# A nanobody against a Thermodesulfobacteriota glutaredoxin

The starting design was a nanobody directed at a glutaredoxin, a small redox protein, from Thermodesulfobacteriota.

Target sequence: MALEIRIYTLSTCSHCKAAKEFLNECGASYDCIELDLLAGEERVDRLNEVIRYNPSISFPTILVGDEVIVGFQEQRLREVLEL

Starting nanobody: DVQLVESGGGLVQAGGSLRVSCAASGRTSSLYGVGWFRQAPGKEREFVAAIYWSTGNTYYADSVKGRFTISRDSAKNTVYLQMNSLKPEDTAVYYCAAVAYDDDDDNSVPVEFKYWGQGTQVTVSS

In silico complex, binder last:
């Protein structure tokens, strides 16, 4: 079991798609929360999670353990994942 | 729809202070939060500060913490950014932006800064 990975995305976001593709190619296991596909209280709750870590509300927002990575930063992600 | 108009920009010497304002109109009861972003020529727009209605929490970029203060006057639907100890690198067009619910869909919830003002120029001379 690798580090816990959570990625917050929008369905129309190309950088989000690139980040997921990168994680898939690495064989990583991750939890994807696609905000614009959620509704009601769940969307609000998840948005408040994003705001806590990334108040600019930009996507993707990627959590790796305790680390927050804003945007698809491939080199940073490789470092945190020890790839 | 929400309309945002910035004002209060201008020229100020380094070390000085300036307050910019963001006046919201239209569907203001749907506002979830307001933020300030800035863009210098040839650079990407960057986050400066935000205030969110639901929590009352304020957030700041590291580069402005301790120098800038975001606040709101709900009676006037206006958000302020007080900028103290200004530096030449603070020179930029300052944009306000809003996160708000859409007014025509029961399932509408905010997910991003959707509404943007036209910007106000802040220039800090040394």
């Amino acid at each position: 079991m690798a580090l816990e990975i959570r990625i917050y995305t929008l369905s129309t976001c190309s950088h989000c798609k690139a980040a997921k593709e990168f994680l898939n190619e690495c064989g990583a296991s991750y939890d994807c929360i696609e905000l614009d596909l959620l509704a009601g209280e769940e969307r609000v709750d998840r948005l408040n999670e994003v705001i806590r870590y990334n108040p600019s509300i930009s996507f993707p927002t990627i959590l790796v353990g305790d680390e927050v990575i804003v945007g698809f930063q491939e080199q940073r992600l490789r470092e945190v994942l020890e790839l | 729809d929400v309309q945002l108009v910035e004002s209060g920009g201008g020229l100020v010497q380094a070390g000085g202070s300036l307050r910019v304002s963001c006046a919201a109109s239209g569907r203001t009861s749907s506002l979830y939060g307001v933020g300030w972003f800035r863009q210098a020529p040839g650079k990407e727009r960057e986050f400066v500060a935000a205030i969110y209605w639901s929590t009352g929490n304020t957030y700041y970029a590291d580069s402005v913490k301790g120098r800038f203060t975001i606040s709101r006057d709900s009676a006037k639907n206006t958000v302020y950014l007080q900028m103290n100890s200004l530096k030449p690198e603070d020179t930029a067009v300052y944009y306000c932006a809003a996160v708000a619910y859409d007014d025509d869909d029961d399932n509408s919830v905010p997910v991003e800064f959707k509404y943007w003002g036209q910007g106000t120029q802040v220039t800090v001379s040394s």

Residues are numbered sequentially along each chain, not by an antibody scheme. Nothing was measured at the bench: every structure and every outcome was computed.

The nanobody sat across a target helix and its neighbouring loops. Tyr32 in CDR1 lay against target Val44 and Leu47 and hydrogen-bonded to Asn48. In CDR2, Tyr52 and Tyr59 met target Ile51, while framework Phe37 and Phe47 covered the loop around target Ser56. CDR3 stretched from target Leu10 and Leu35, past Arg43, to Ile57. Each trial was built on, and compared with, the best design so far, called the reference.

## The aromatic residues and CDR3

Trial 1 was Y59W+V109E+F113Y, classified by the prediction as strongly affinity-reducing. Binder Tyr59 had rested on target Ile51 and Pro55, Val109 on Arg43 and Val44, and Phe113 on Ser56 and Ile57. The variant could not be placed reliably, so its contacts were unknown. Added bulk at 59 or charge at 109 may have been costly, but the edits could not be separated.

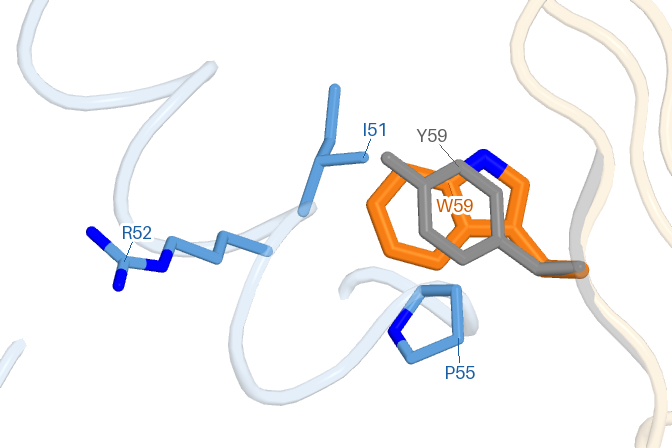
Y59W overlaid on the reference pose near target Ile51, Arg52 and Pro55, with the old side chain gray, the new one orange and target residues blue. Each close-up shows one of several predicted models, with close polar atoms joined by dashes; only those that persist from model to model count as bonds in the text.

In trial 2, predicted affinity after Y32D+Y52V+Y101F stood far below that of the reference. Binder Tyr32 had bonded to target Asn48, Tyr52 had covered Ile51 and Ile57 and bonded to the Pro55 backbone, and CDR3 Tyr101 had only grazed Val44. No dependable pose emerged. Shrinking two well-engaged rings plausibly mattered more than removing a peripheral hydroxyl.

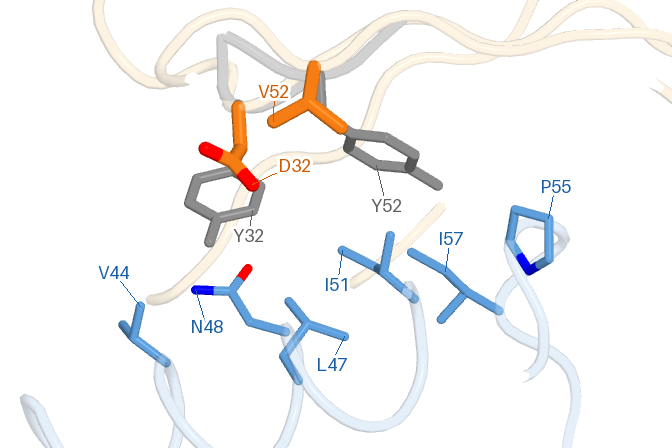
Y32D and Y52V on the reference pose, near target Val44, Leu47, Asn48, Ile51, Pro55 and Ile57.

Trial 3 brought A100L+S108P+P110L, all in CDR3, and left predicted binding about unchanged. Position 100 had no lasting target contact before or after. Pro108 newly brushed target Asp36 and Arg43, while Leu110 gave up the proline's contact with Leu47. Binder Val109 and Val111 also lost packing against target Arg43 and Leu10, respectively. The contacts did not explain why these losses cost so little.

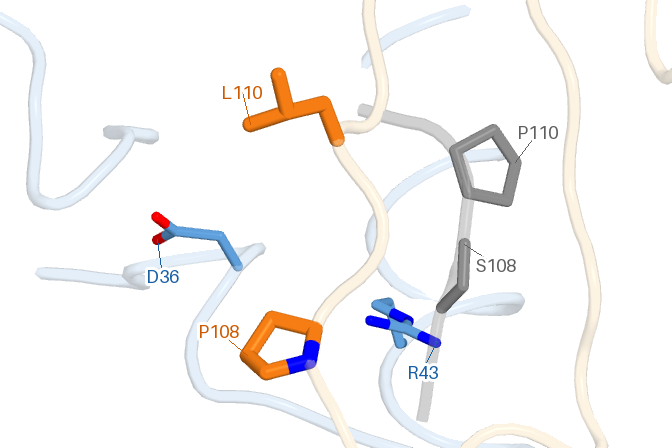
P110L and S108P near target Asp36 and Arg43, with the old binder laid onto the new pose.

Due to Y52L+V109E+V111E in trial 4, the modelled interaction was severely undermined, and the binding mode became uncertain. Binder Val111 had nestled against target Leu10, Leu35 and Arg43. Although glutamates can pair with arginine, both replaced valines with hydrophobic neighbours, where shedding water would probably be expensive. Leu52 also lacked the hydroxyl of tyrosine, so the cause remained ambiguous.

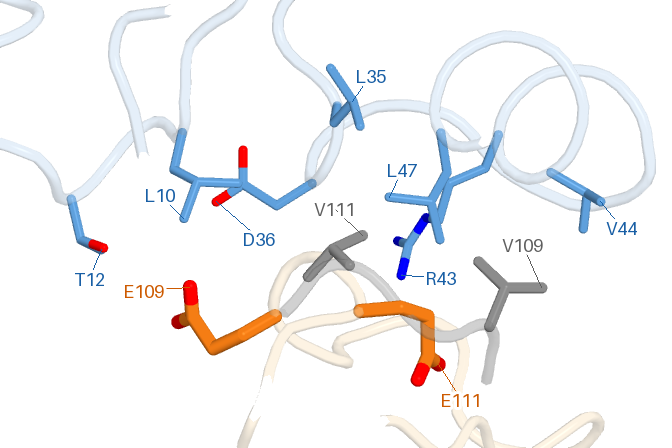
V111E and V109E on the reference pose, near target Leu10, Leu35, Asp36, Arg43, Val44 and Leu47.

## CDR1 and CDR2 along the target helix

In trial 5, it seemed from the prediction that the Y59Q variant bound far less strongly than the reference. No trustworthy pose was found. This lone edit suggested that the starting design relied on the Tyr59 ring lying over target Ile51 and Pro55, a surface that slimmer, polar glutamine would cover less well.

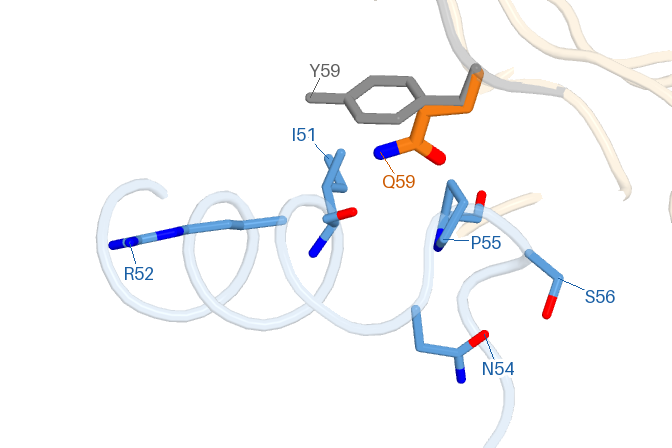
Y59Q on the reference pose, near target Ile51, Arg52, Asn54, Pro55 and Ser56.

The computed binding verdict for Y32T, trial 6, was much worsened, again without a settled pose. Threonine retained a hydroxyl but was probably too short both to cover target Val44 and Leu47 and to reach Asn48, as binder Tyr32 had.

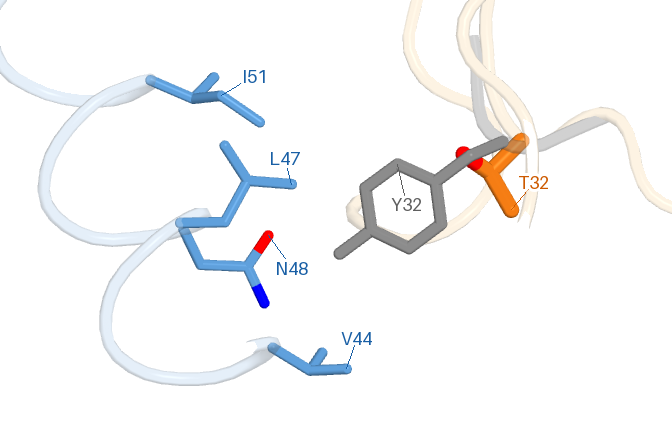
Y32T on the reference pose, near target Val44, Leu47, Asn48 and Ile51.

## CDR3 and its neighbours around target Arg43 and Leu47

Trial 7 was Y52W+P110F+F113M, classified as affinity-reducing in the model. The original binder residues had contacted target Ile51, Pro55 and Ile57 (Tyr52), Leu47 (Pro110), and Ser56 and Ile57 (Phe113). Their replacements could not be located with confidence. All were largely hydrophobic, which hinted that shape mattered as well as greasiness.

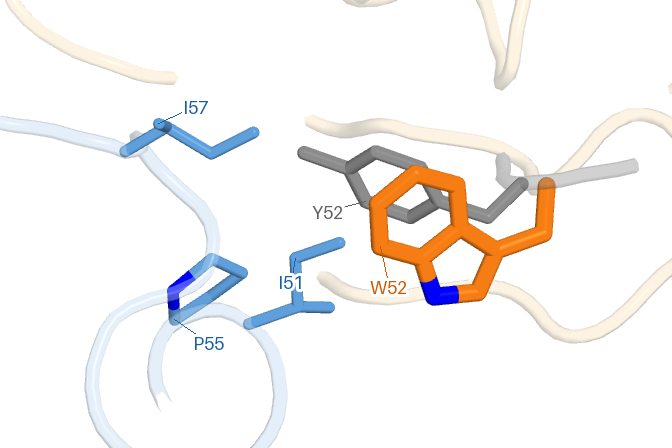
Y52W on the reference pose, near target Ile51, Pro55 and Ile57.

In trial 8, predicted affinity after P110S stood far above that of the reference, and the variant took its place. Ser110 only skimmed target Leu47, which proline had pressed against. However, binder Val109 now reached Leu47, and Glu112 met target Leu10. Releasing proline's backbone constraint may have let the neighbours settle. Leucine here had brought no gain in trial 3, albeit with other edits, so serine's small size or polarity may also have counted.

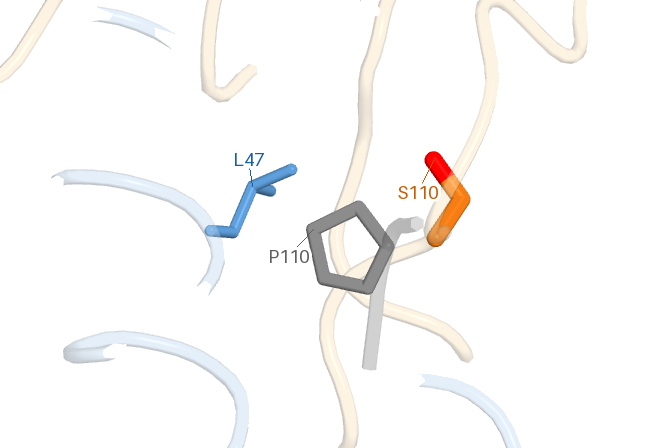
P110S beside target Leu47.

Trial 9 turned to Y59Q+V111L+F113Y, which badly hurt predicted binding and left the pose unresolved. The edits altered binder residues facing target Ile51 and Pro55, the patch around Leu10 and Leu35, and Ser56 and Ile57, respectively. Y59Q had been damaging alone, so little could be inferred about its companions.

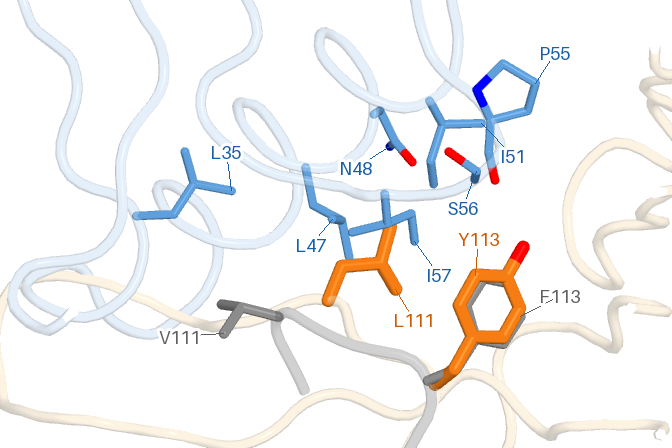
V111L and F113Y on the reference pose, near target Leu35, Leu47, Ile51, Pro55, Ser56 and Ile57.

With G33L+Y59Q+S108D in trial 10, the computed interaction was greatly undermined. Binder Gly33 in CDR1 had made no persistent contact, and Ser108 had lightly touched target Ala39, Gly40 and Arg43. The variant had no reliable placement, and losing the Tyr59 ring was again a plausible cause.

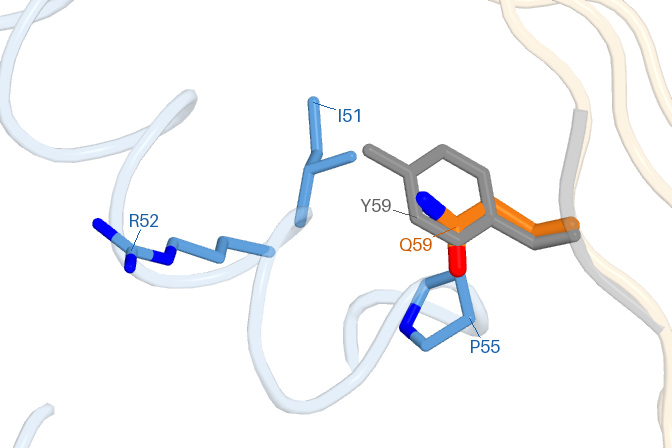
Y59Q on the reference pose, near target Ile51, Arg52 and Pro55.

In trial 11, the Y59Q+S108D+S110G variant seemed, by prediction, to bind far less strongly than the reference. Its pose was undetermined. Glycine removed the side chain that had skimmed target Leu47 and may have loosened CDR3 too much, but Y59Q confounded that reading.

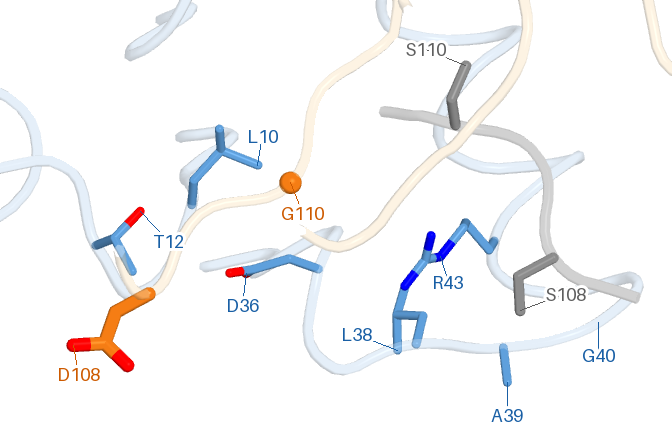
S108D and S110G on the reference pose, near target Leu10, Asp36, Ala39, Gly40 and Arg43.

The computed verdict for G33L+S108D+V111L, trial 12, was improved binding, and this became the reference. Binder Leu33 reached target Ile51, which glycine had not. Asp108 turned light touches into packing against target Ala39 and Arg43 and hydrogen-bonded to the Gly40 backbone, a suitable role for a carboxylate. Leu111 kept the valine's contacts with target Leu10, Leu35, Asp36 and Arg43 and added Leu47.

Elsewhere, binder Tyr52 traded target Pro55 and Ile57 for a hydrogen bond to Asn48. Binder Phe37 gained contact with Ser56 and Tyr59 with Arg52, while Val109 lost its packing against Arg43. Fuller hydrophobic coverage and the new bonds probably helped, but no edit could be credited alone.

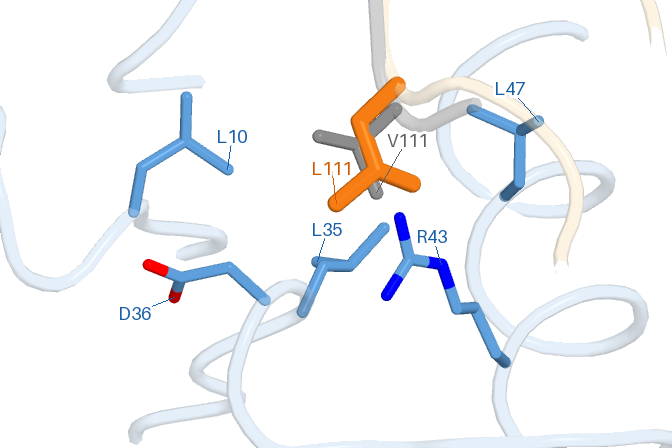
V111L among target Leu10, Leu35, Asp36, Arg43 and Leu47.

Trial 13 was Y101D+V109I+L111V, classified as strongly affinity-reducing by the computation, with no credible pose. Binder Val109 had fitted against target Val44 and Leu47, where isoleucine may have crowded it. Valine at 111 probably gave back the reach to Leu47, and Asp101 put a charge where tyrosine had grazed Val44. Any of these could have contributed.

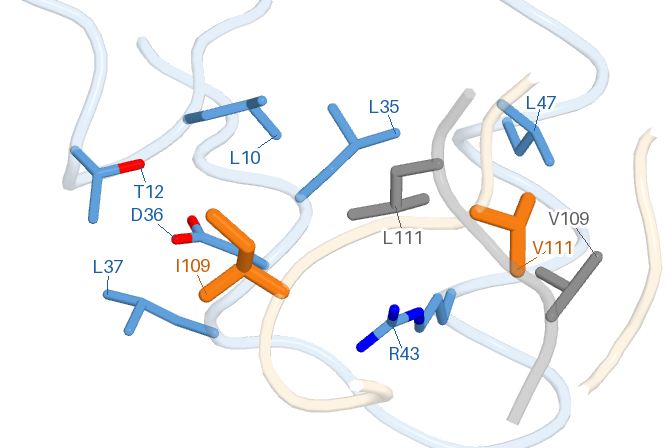
L111V and V109I on the reference pose, near target Leu10, Leu35, Asp36, Arg43 and Leu47.

In trial 14, predicted affinity after V109Y stood far below that of the reference. Valine's backbone hydrogen bond to target Arg43 and its contacts with Val44 and Leu47 disappeared, and Tyr109 lay against Asp36 instead. The ring was probably too large for the space beside the helix.

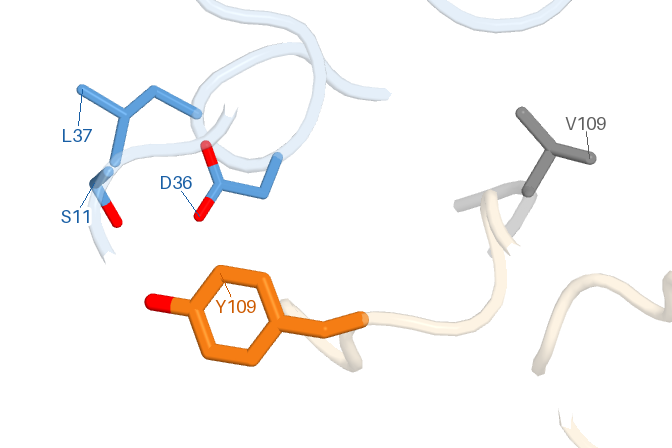
V109Y near target Ser11, Asp36 and Leu37, with the old binder laid onto the new pose.

## The target loops at either end of the helix

Trial 15 concerned Y59Q+D108E+F113Y, which helped predicted binding and became the reference. Binder Gln59 lost the tyrosine's contacts with target Arg52 and Pro55, but stayed against Ile51 and hydrogen-bonded to its backbone. Glu108 preserved the aspartate's contacts. Tyr113 remained on target Ser56 and Ile57 and gained a hydrogen bond to the Pro55 backbone. Binder Asp105 also formed a salt bridge with target Arg43, against which Val109 packed once more.

The surroundings appeared to matter. Trial 9 had also contained Gln59, Leu111 and Tyr113, but lacked Leu33 and Glu108. Perhaps Leu33's coverage of target Ile51 made the ring at 59 less necessary, although trial 10 showed that Leu33 did not guarantee this.

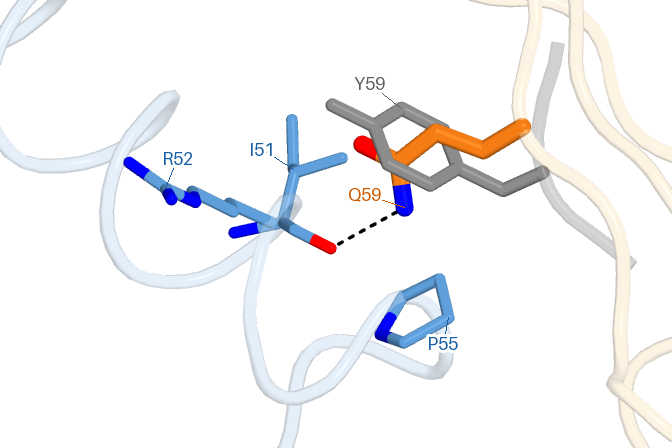
Y59Q near target Ile51, Arg52 and Pro55.

Due to Y32R+E108T+E112A in trial 16, the predicted interaction was heavily undermined, and no firm pose remained. Binder Tyr32 had engaged target Val44 and Asn48, Glu108 had bonded to the Gly40 backbone, and Glu112 had only brushed Ile57. Adding an arginine and removing two acids may have been unfavourable near target Arg43, though the earlier result for Y32T suggested that losing Tyr32 could suffice.

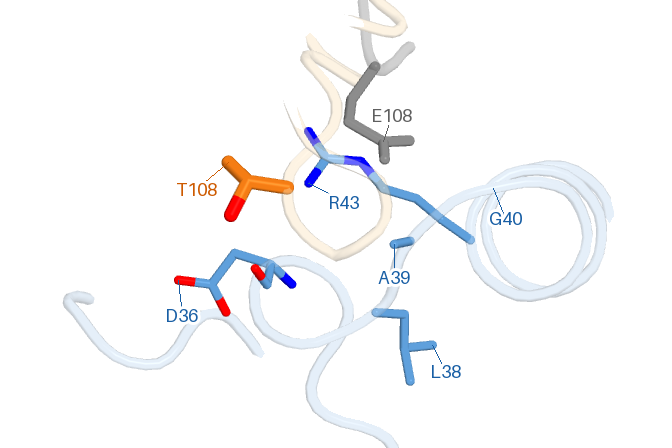
E108T on the reference pose, near target Asp36, Leu38, Ala39, Gly40 and Arg43.

## What this target wants from a binder

The best design came from trial 15 and carried G33L+Y59Q+S108E+P110S+V111L+F113Y relative to the start. It was predicted to bind far better than the starting design, with a confidently modelled interface.

Final nanobody: DVQLVESGGGLVQAGGSLRVSCAASGRTSSLYLVGWFRQAPGKEREFVAAIYWSTGNTQYADSVKGRFTISRDSAKNTVYLQMNSLKPEDTAVYYCAAVAYDDDDDNEVSLEYKYWGQGTQVTVSS

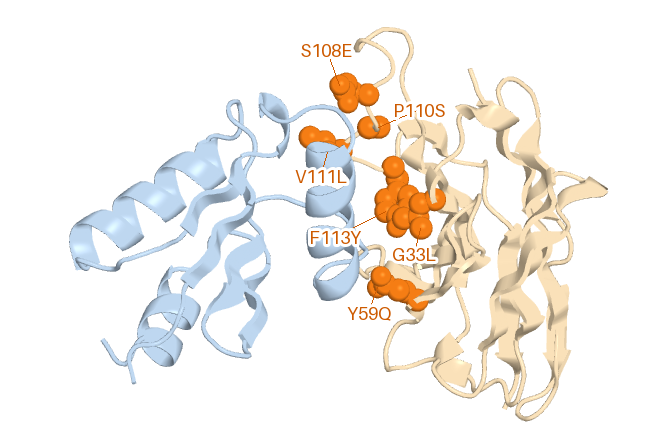
The whole final complex, with the target pale blue, the binder pale orange and side chains that differ from the start as orange spheres.

The predictions favored well-fitted hydrophobic side chains along the target helix: binder Val109 against Val44 and Leu47, Leu111 between Leu10, Leu35 and Leu47, and Leu33 against Ile51. They also favored keeping Tyr32 and Tyr52, both bonded to target Asn48, and serine over proline at 110, the only gain traced to a single edit. Framework Phe37 and Phe47 met target Ser56 and Pro55 but were never varied.

Around that core, the favored design offered polar partners: Asp105 for target Arg43, an acid at 108 for the Gly40 backbone, and Tyr113 for the Pro55 backbone. Gln59 bonded to the Ile51 backbone but succeeded only with Leu33, Glu108, Leu111 and Tyr113 all present, so the ring at 59 looked safer otherwise.

The predictions argued most directly against shortening Tyr32 or placing a bulky ring at 109. With less certainty, because the edits came in groups, they also disfavored replacing Tyr52 or putting charge at 109 and 111.